Client: What chemical problem does this site on the Streptomycetaceae RNA polymerase sigma24 factor pose?

Consultant: It is crowded with arginines, yet exposes nonpolar tryptophan, methionine and phenylalanine side chains. A binder must cover greasy patches while accommodating positive charge. All structures and outcomes here are model predictions, untested by experiment.

Client: The target sequence is: MTTTSGATDAARRAEFDAFYLAGSQRMTGVIYALTGNLADAEDAVQEAYSRAWGRWAALTAAGDPTGWVRVVARRIAVGNWRRARNRMRAHFRHGEPAPTPAISPDHVALVAALRKLSAGRREAIVLFHLCDLTGAEAAAELGISEGALRTRLTRAREDLQHHLGESARVDSTRKETART

Our 94-residue minibinder starts as: MKTKREKDEEKLLKIFDEARFISSKLWEKYSEELVTNDKVFEEIFEKLFAEFAEKVNAAGLLSEKLLEAYREIFLEVFEEFRKYYREIREEEEQ

Predicted starting complex, target first:
Amino acid sequence: MTTTSGATDAARRAEFDAFYLAGSQRMTGVIYALTGNLADAEDAVQEAYSRAWGRWAALTAAGDPTGWVRVVARRIAVGNWRRARNRMRAHFRHGEPAPTPAISPDHVALVAALRKLSAGRREAIVLFHLCDLTGAEAAAELGISEGALRTRLTRAREDLQHHLGESARVDSTRKETART
Amino acid sequence: MKTKREKDEEKLLKIFDEARFISSKLWEKYSEELVTNDKVFEEIFEKLFAEFAEKVNAAGLLSEKLLEAYREIFLEVFEEFRKYYREIREEEEQ
Repeated sequence: MTTTSGATDAARRAEFDAFYLAGSQRMTGVIYALTGNLADAEDAVQEAYSRAWGRWAALTAAGDPTGWVRVVARRIAVGNWRRARNRMRAHFRHGEPAPTPAISPDHVALVAALRKLSAGRREAIVLFHLCDLTGAEAAAELGISEGALRTRLTRAREDLQHHLGESARVDSTRKETART
Repeated sequence: MKTKREKDEEKLLKIFDEARFISSKLWEKYSEELVTNDKVFEEIFEKLFAEFAEKVNAAGLLSEKLLEAYREIFLEVFEEFRKYYREIREEEEQ
């Protein structure tokens, strides 16, 4: 952790705290849409913001601390490190393998449908539609051309609509049955 | 007041969190090779895990049984990363 003078440190900390409070909930929602697991999203976002504090001066000078946090949180969330950490802790405590818990999507139909997409299509949808990035910005973050992004978004939207349509039909059938 | 077990657990998890950070850097730098070349995948994985295991052992926290369990956990995470980057790569090739 890098420190400076006391007054400058307090101002810098207040600026970071405001940044965290303004953005962390939305960032958690973005990462949740990618992972399908709220606890994993919360952990990834918290870690990403912790790293942002360590680089706060550089991030504000570069002008896009939100984008930096998003990229870092997305990378943390890929590996399911929270589950791995918990399994290691369980082995340490008991010397026995922890059972792998069944992980299911939340009850939110959109998130469940997103999990059915390939990783590339899911990220394209989330970056472009949920994060409101331009096509150029989303393509740059994904490391692909704008043309490739447009094609991926078209396919991703079709897949997503299909999966949401299936989820809606199942929900309607259950609701009609319960009403009778 | 933390117990010895709680202090040891914190130490283990700190070492794990460091390995997590190193792993994400390795995947950022070598994702294409890690996806496409089994020898590179094995070499990078074994180096990462060996460094983790060495630190845990130096802290007095490693047994042969734990070593096997921890290696399996790390390998599963490395395979999840490989699947993710493979899916990204395959989408671009269409």

Each round makes substitutions in the parent, the best binder so far. First, sort Phe16 to Trp with Glu91 to Tyr: stronger, weaker or unchanged?

Consultant: Predicted to be far weaker. Phe16, in the binder's first helix, packs against target Trp81, Ala84, Arg85 and Met88, while loop residue Glu91 pairs with target Arg121. The variant has no reliable docking, so crowding and lost charge pairing are only possibilities.

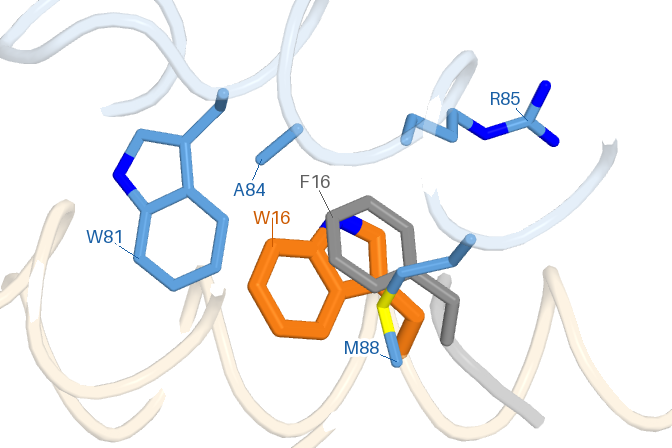
Phe16 to Trp beside target Trp81, Ala84, Arg85 and Met88, with the old side chain gray, the new orange and the target blue. Each close-up shows one of several predicted models, with close polar atoms joined by dashes; some don't hold up in repeat predictions, and the text doesn't count them.

Client: Is Leu13 to Tyr with Ser24 to Ala an improvement?

Consultant: No, a large predicted step backward, with no convincing placement. In helix one, Leu13 lies against target Arg85 and Arg89, and Ser24 only grazes target Arg51. Arginine stems offer nonpolar surface, where tyrosine may fit poorly.

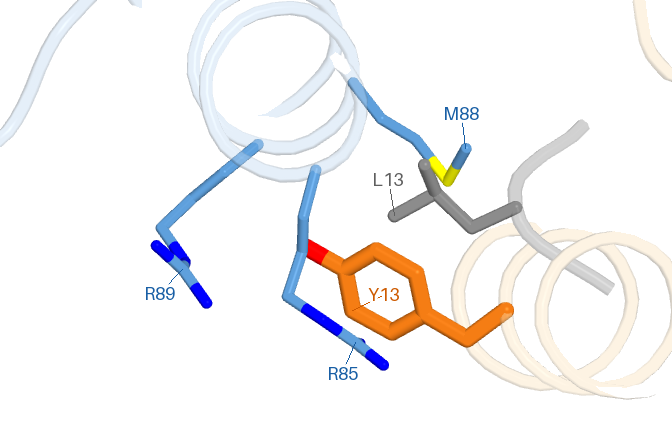
Leu13 to Tyr near target Arg85, Met88 and Arg89.

Client: Would Glu9 to Thr with Asp17 to Ser hurt the grip?

Consultant: Yes, predicted binding weakens greatly, and the pose becomes uncertain. These first-helix acids form salt bridges, Glu9 with target Arg89 and Arg93, Asp17 with target Arg85. Short neutral side chains cannot replace those.

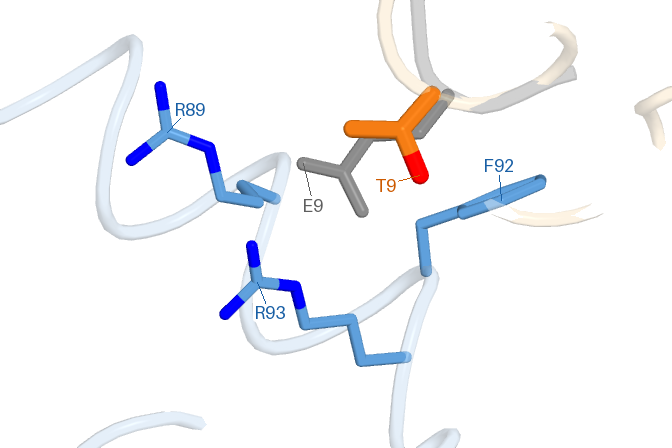
Glu9 to Thr, overlaid on the parent's pose, by target Arg89, Phe92 and Arg93.

Client: Does Leu12 to Lys with Glu28 to Ala render the binder less effective?

Consultant: Yes, far less, the model predicts, finding no dependable complex. In helix one, Leu12 covers target Phe92 and Glu28 pairs with target Arg75. Adding positive charge while removing negative charge probably suits this surface badly.

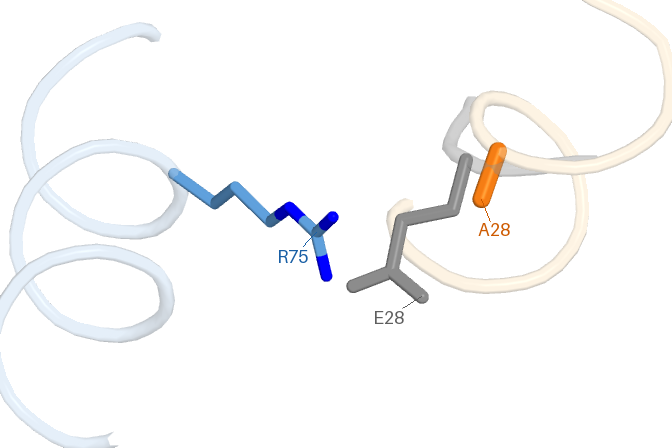
Glu28 to Ala, overlaid on the parent's pose, by target Arg75.

Client: Does Asp8 to Pro with Glu80 to Asp make a better binder?

Consultant: No, a much worse one in prediction, without a trustworthy pose. Asp8 rests on target Phe92, and proline may disrupt helix one there. In helix three, shortening Glu80 could strain its salt bridge to target Arg83.

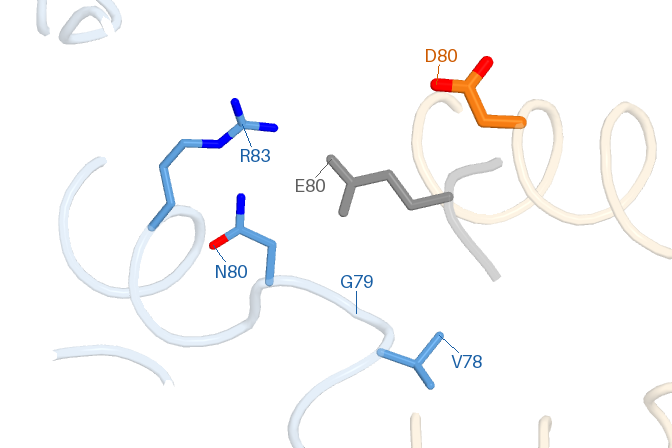
Glu80 to Asp, overlaid on the parent's pose, near target Val78, Gly79, Asn80 and Arg83.

Client: Leu13 to Met with Val77 to Lys would impair recognition. True?

Consultant: True, predicted recognition suffers. Met13 keeps leucine's partners and adds target Met88. In helix three, Val77 touches target Gly79 and Trp81, whereas lysine gives up Gly79 and hydrogen-bonds to the target's Asn80 backbone. Binder Phe21 also leaves target Arg51, so the gains apparently fail to repay the losses.

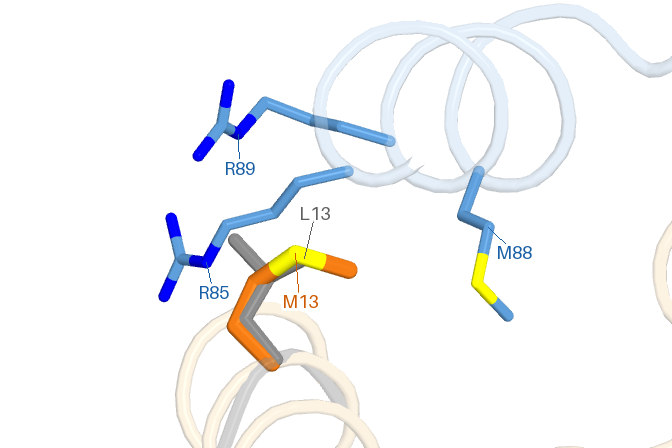
Leu13 to Met, with the parent overlaid on the new pose, near target Arg85, Met88 and Arg89.

Client: How would you sort Leu13 to Gln with Val77 to Ile?

Consultant: As a weaker binder, by prediction. Polar Gln13 barely reaches the target, and Ile77 keeps target Trp81 but loses Gly79. Binder Arg5 also loses its hydrogen bond to the target's Arg93 backbone, suggesting a looser first helix.

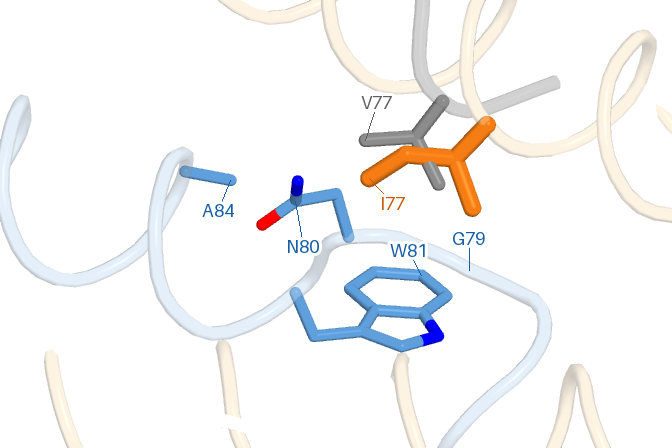
Val77 to Ile near target Gly79, Asn80, Trp81 and Ala84.

Client: Does Ile73 to Glu with Tyr84 to Glu improve on the parent?

Consultant: No, the model predicts a large setback and cannot settle on a pose. In helix three, Ile73 packs against target Ala84, Arg87 and Met88, while Tyr84 touches target Val78 and Ala119 and hydrogen-bonds to Glu123. Glutamates would sacrifice nonpolar packing, and the second might repel that target acid.

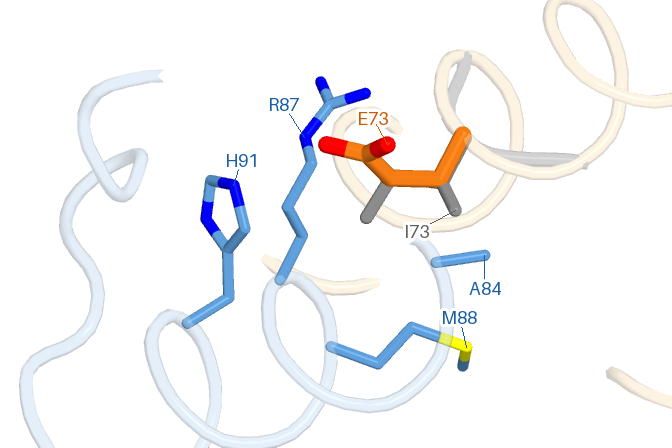
Ile73 to Glu, overlaid on the parent's pose, near target Ala84, Arg87, Met88 and His91.

Client: Would Asp8 to Gly with Phe21 to Met hurt binding?

Consultant: Yes, severely in the prediction, leaving no credible docking. Glycine removes the side chain touching target Phe92 and may loosen helix one. Further along, methionine replaces the flat ring lying against target Arg51.

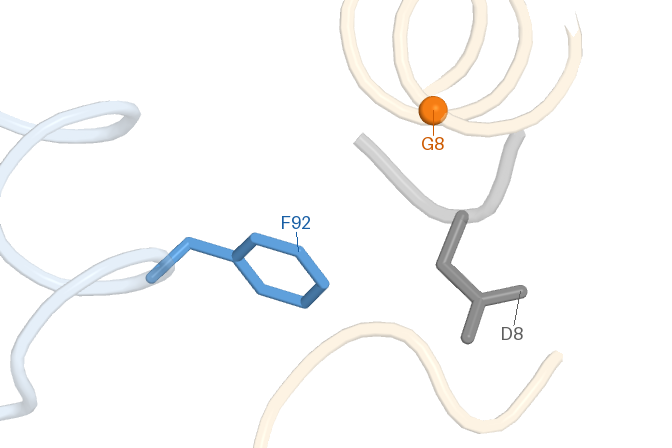
Asp8 to Gly, overlaid on the parent's pose, by target Phe92.

Client: Does Phe74 to Tyr with Glu93 to Trp make it less effective?

Consultant: No, it is predicted to be more effective, and becomes the parent. In helix three, Tyr74 only brushes target Met88, which phenylalanine packed against. Position 93, in the binder's tail, makes no lasting contact either way. Binder Arg20 and Ser24 gain packing with target Ile76 and Arg75 respectively, but other contacts vanish, leaving the gain unexplained.

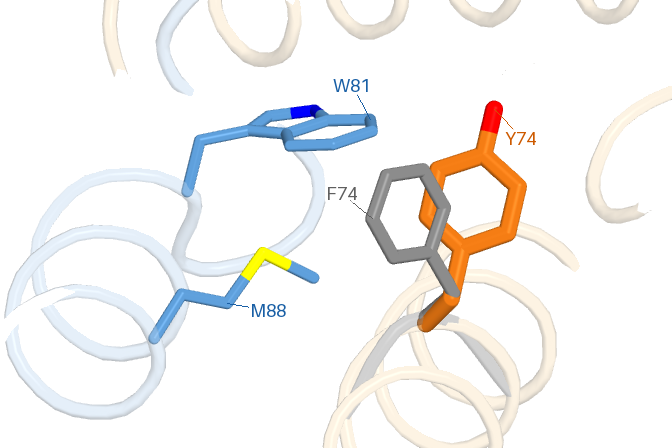
Phe74 to Tyr near target Trp81 and Met88.

Client: Is it a better binder with Arg20 to Asp and Ala69 to Thr?

Consultant: No, computed binding is far worse. In helix one, position 20 trades a salt bridge with target Glu47 for one with Arg51, and loses target Ile76. Binder Phe21 comes off Arg51, possibly displaced by the new pairing. In helix three, Thr69 touches target His91, as alanine does.

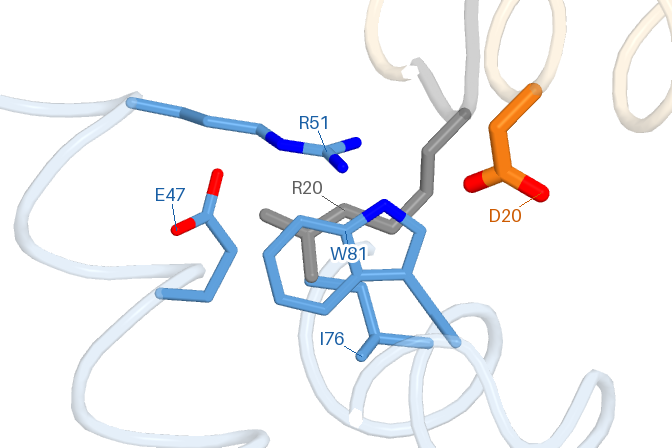
Arg20 to Asp among target Glu47, Arg51, Ile76 and Trp81.

Client: Glu9 to Gln with Arg20 to Ile would impair recognition. True?

Consultant: Not true; predicted recognition stays about steady, and the parent stays. Gln9 keeps its packing and replaces the salt bridge to target Arg93 with a hydrogen bond. Ile20 loses target Glu47 and Ile76 but still touches Trp81. Neither charge seems essential.

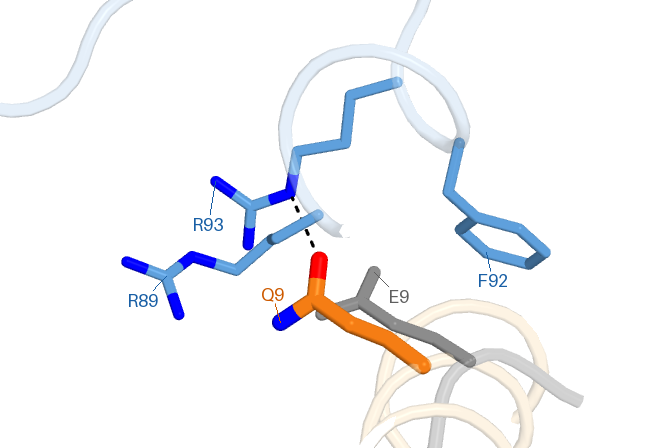
Glu9 to Gln beside target Arg89, Phe92 and Arg93.

Client: Stronger, weaker or unchanged for Ser24 to Ala with Glu90 to Ala?

Consultant: Predicted stronger, so both carry forward. Ala24 has less contact with target Arg75 than serine. In the tail, Glu90 scarcely meets target Arg152, whereas Ala90 hydrogen-bonds to it through the backbone. Binder Glu92 gains a salt bridge to target Arg121, which Glu91 releases, and packs against target Thr151 and Arg152. A better-seated tail may explain the gain. Ala24's presence here also casts suspicion on Tyr13 in round two, although the parent differs.

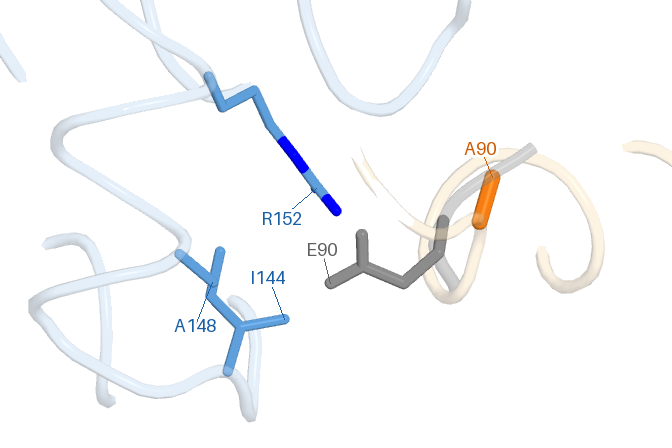
Glu90 to Ala near target Ile144, Ala148 and Arg152.

Client: Is Phe81 to Val with Glu92 to Asp an improvement?

Consultant: No, a predicted step backward. In helix three, valine keeps phenylalanine's contact with target Val78. Asp92 still pairs with target Arg121, but loses the Arg152 salt bridge, Thr151 packing and a backbone hydrogen bond with Arg155. Glutamate's extra reach probably matters, though the smaller valine could contribute.

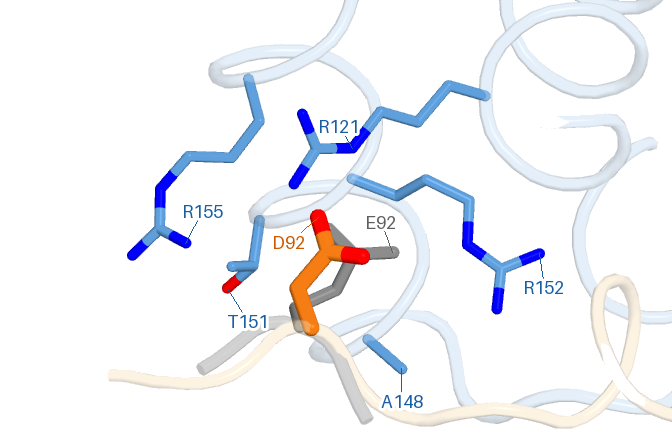
Glu92 to Asp near target Arg121, Ala148, Thr151, Arg152 and Arg155.

Client: Would Phe16 to Tyr with Glu18 to Asp hurt the grip?

Consultant: Yes, the expected loss is large. Tyr16 exchanges target Ala84 for Trp81, while its helix neighbor Asp18 preserves the salt bridge to target Arg51. The distant tail loses several contacts. As with tryptophan, this pocket may resist anything larger than phenylalanine.

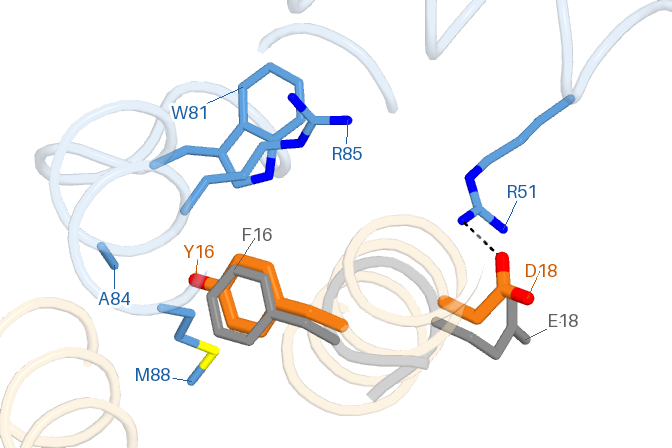
Phe16 to Tyr and Glu18 to Asp with target Arg51, Trp81, Ala84, Arg85 and Met88.

Client: Does Lys65 to Arg with Ile73 to Glu render it less effective?

Consultant: Yes, much less in the model. In helix three, Lys65 skims target His94, whereas arginine hydrogen-bonds to the target's His91 backbone. Glu73 gains salt bridges to target Arg83 and Arg87 but loses Ala84, and binder Glu76 loses its own bridge to Arg87. Charge beside target Met88 seems a poor replacement for isoleucine.

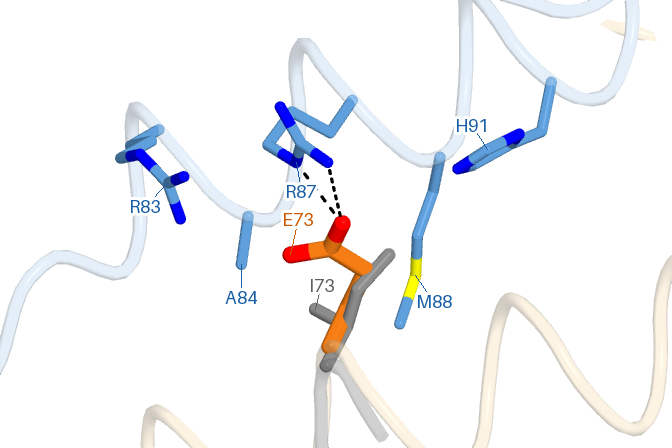
Ile73 to Glu among target Arg83, Ala84, Arg87, Met88 and His91.

Client: Does Glu28 to Arg with Glu87 to Ile make a better binder?

Consultant: No, a far worse one by prediction, with no reliable pose. Arg28 would face target Arg75, replacing attraction with repulsion. In helix three, isoleucine's side chain cannot make Glu87's hydrogen bond to the target's Ala119 backbone.

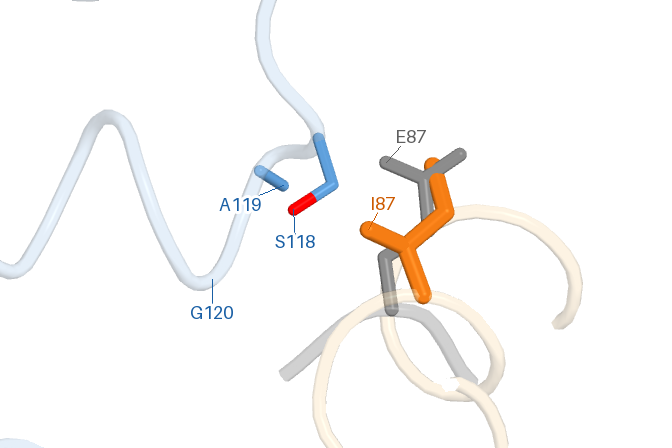
Glu87 to Ile, overlaid on the parent's pose, near target Ser118, Ala119 and Gly120.

Client: Which design comes out best?

Consultant: The one carrying Ser24 to Ala, Phe74 to Tyr, Glu90 to Ala and Glu93 to Trp. It is predicted to bind far better than the start, with a confidently modelled interface.

Its sequence is: MKTKREKDEEKLLKIFDEARFISAKLWEKYSEELVTNDKVFEEIFEKLFAEFAEKVNAAGLLSEKLLEAYREIYLEVFEEFRKYYREIRAEEWQ

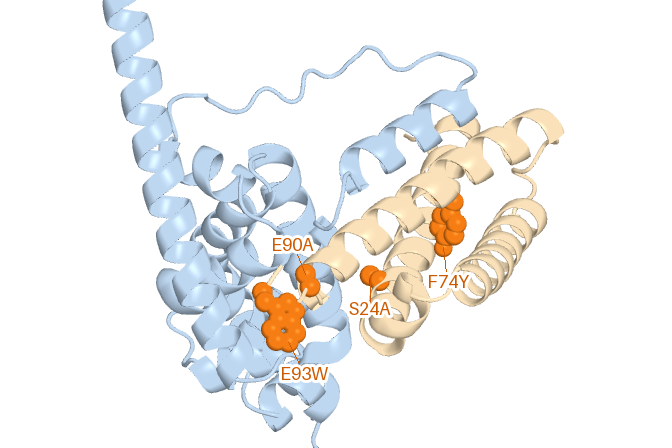
The final complex, with the target pale blue, the binder pale orange and changed side chains as orange spheres.

Client: So what does this target want?

Consultant: The predictions favor a nonpolar core of binder Leu12, Leu13, Phe16 and Ile73 along the target helix bearing Met88 and Phe92, flanked by aromatic Phe21 and Tyr84. Around it, they favor binder acids facing target arginines: Asp17 with Arg85, Glu28 with Arg75, Glu76 with Arg87, and full-length Glu92 with Arg121 and Arg152. Small Ala90 appears to suit the tail, and binder positions 9 and 20 tolerate glutamine and isoleucine together.

They disfavor enlarging Phe16, charging the core, breaking helix one and pointing positive charge at arginines. Since substitutions come in pairs, each single-position lesson remains an inference.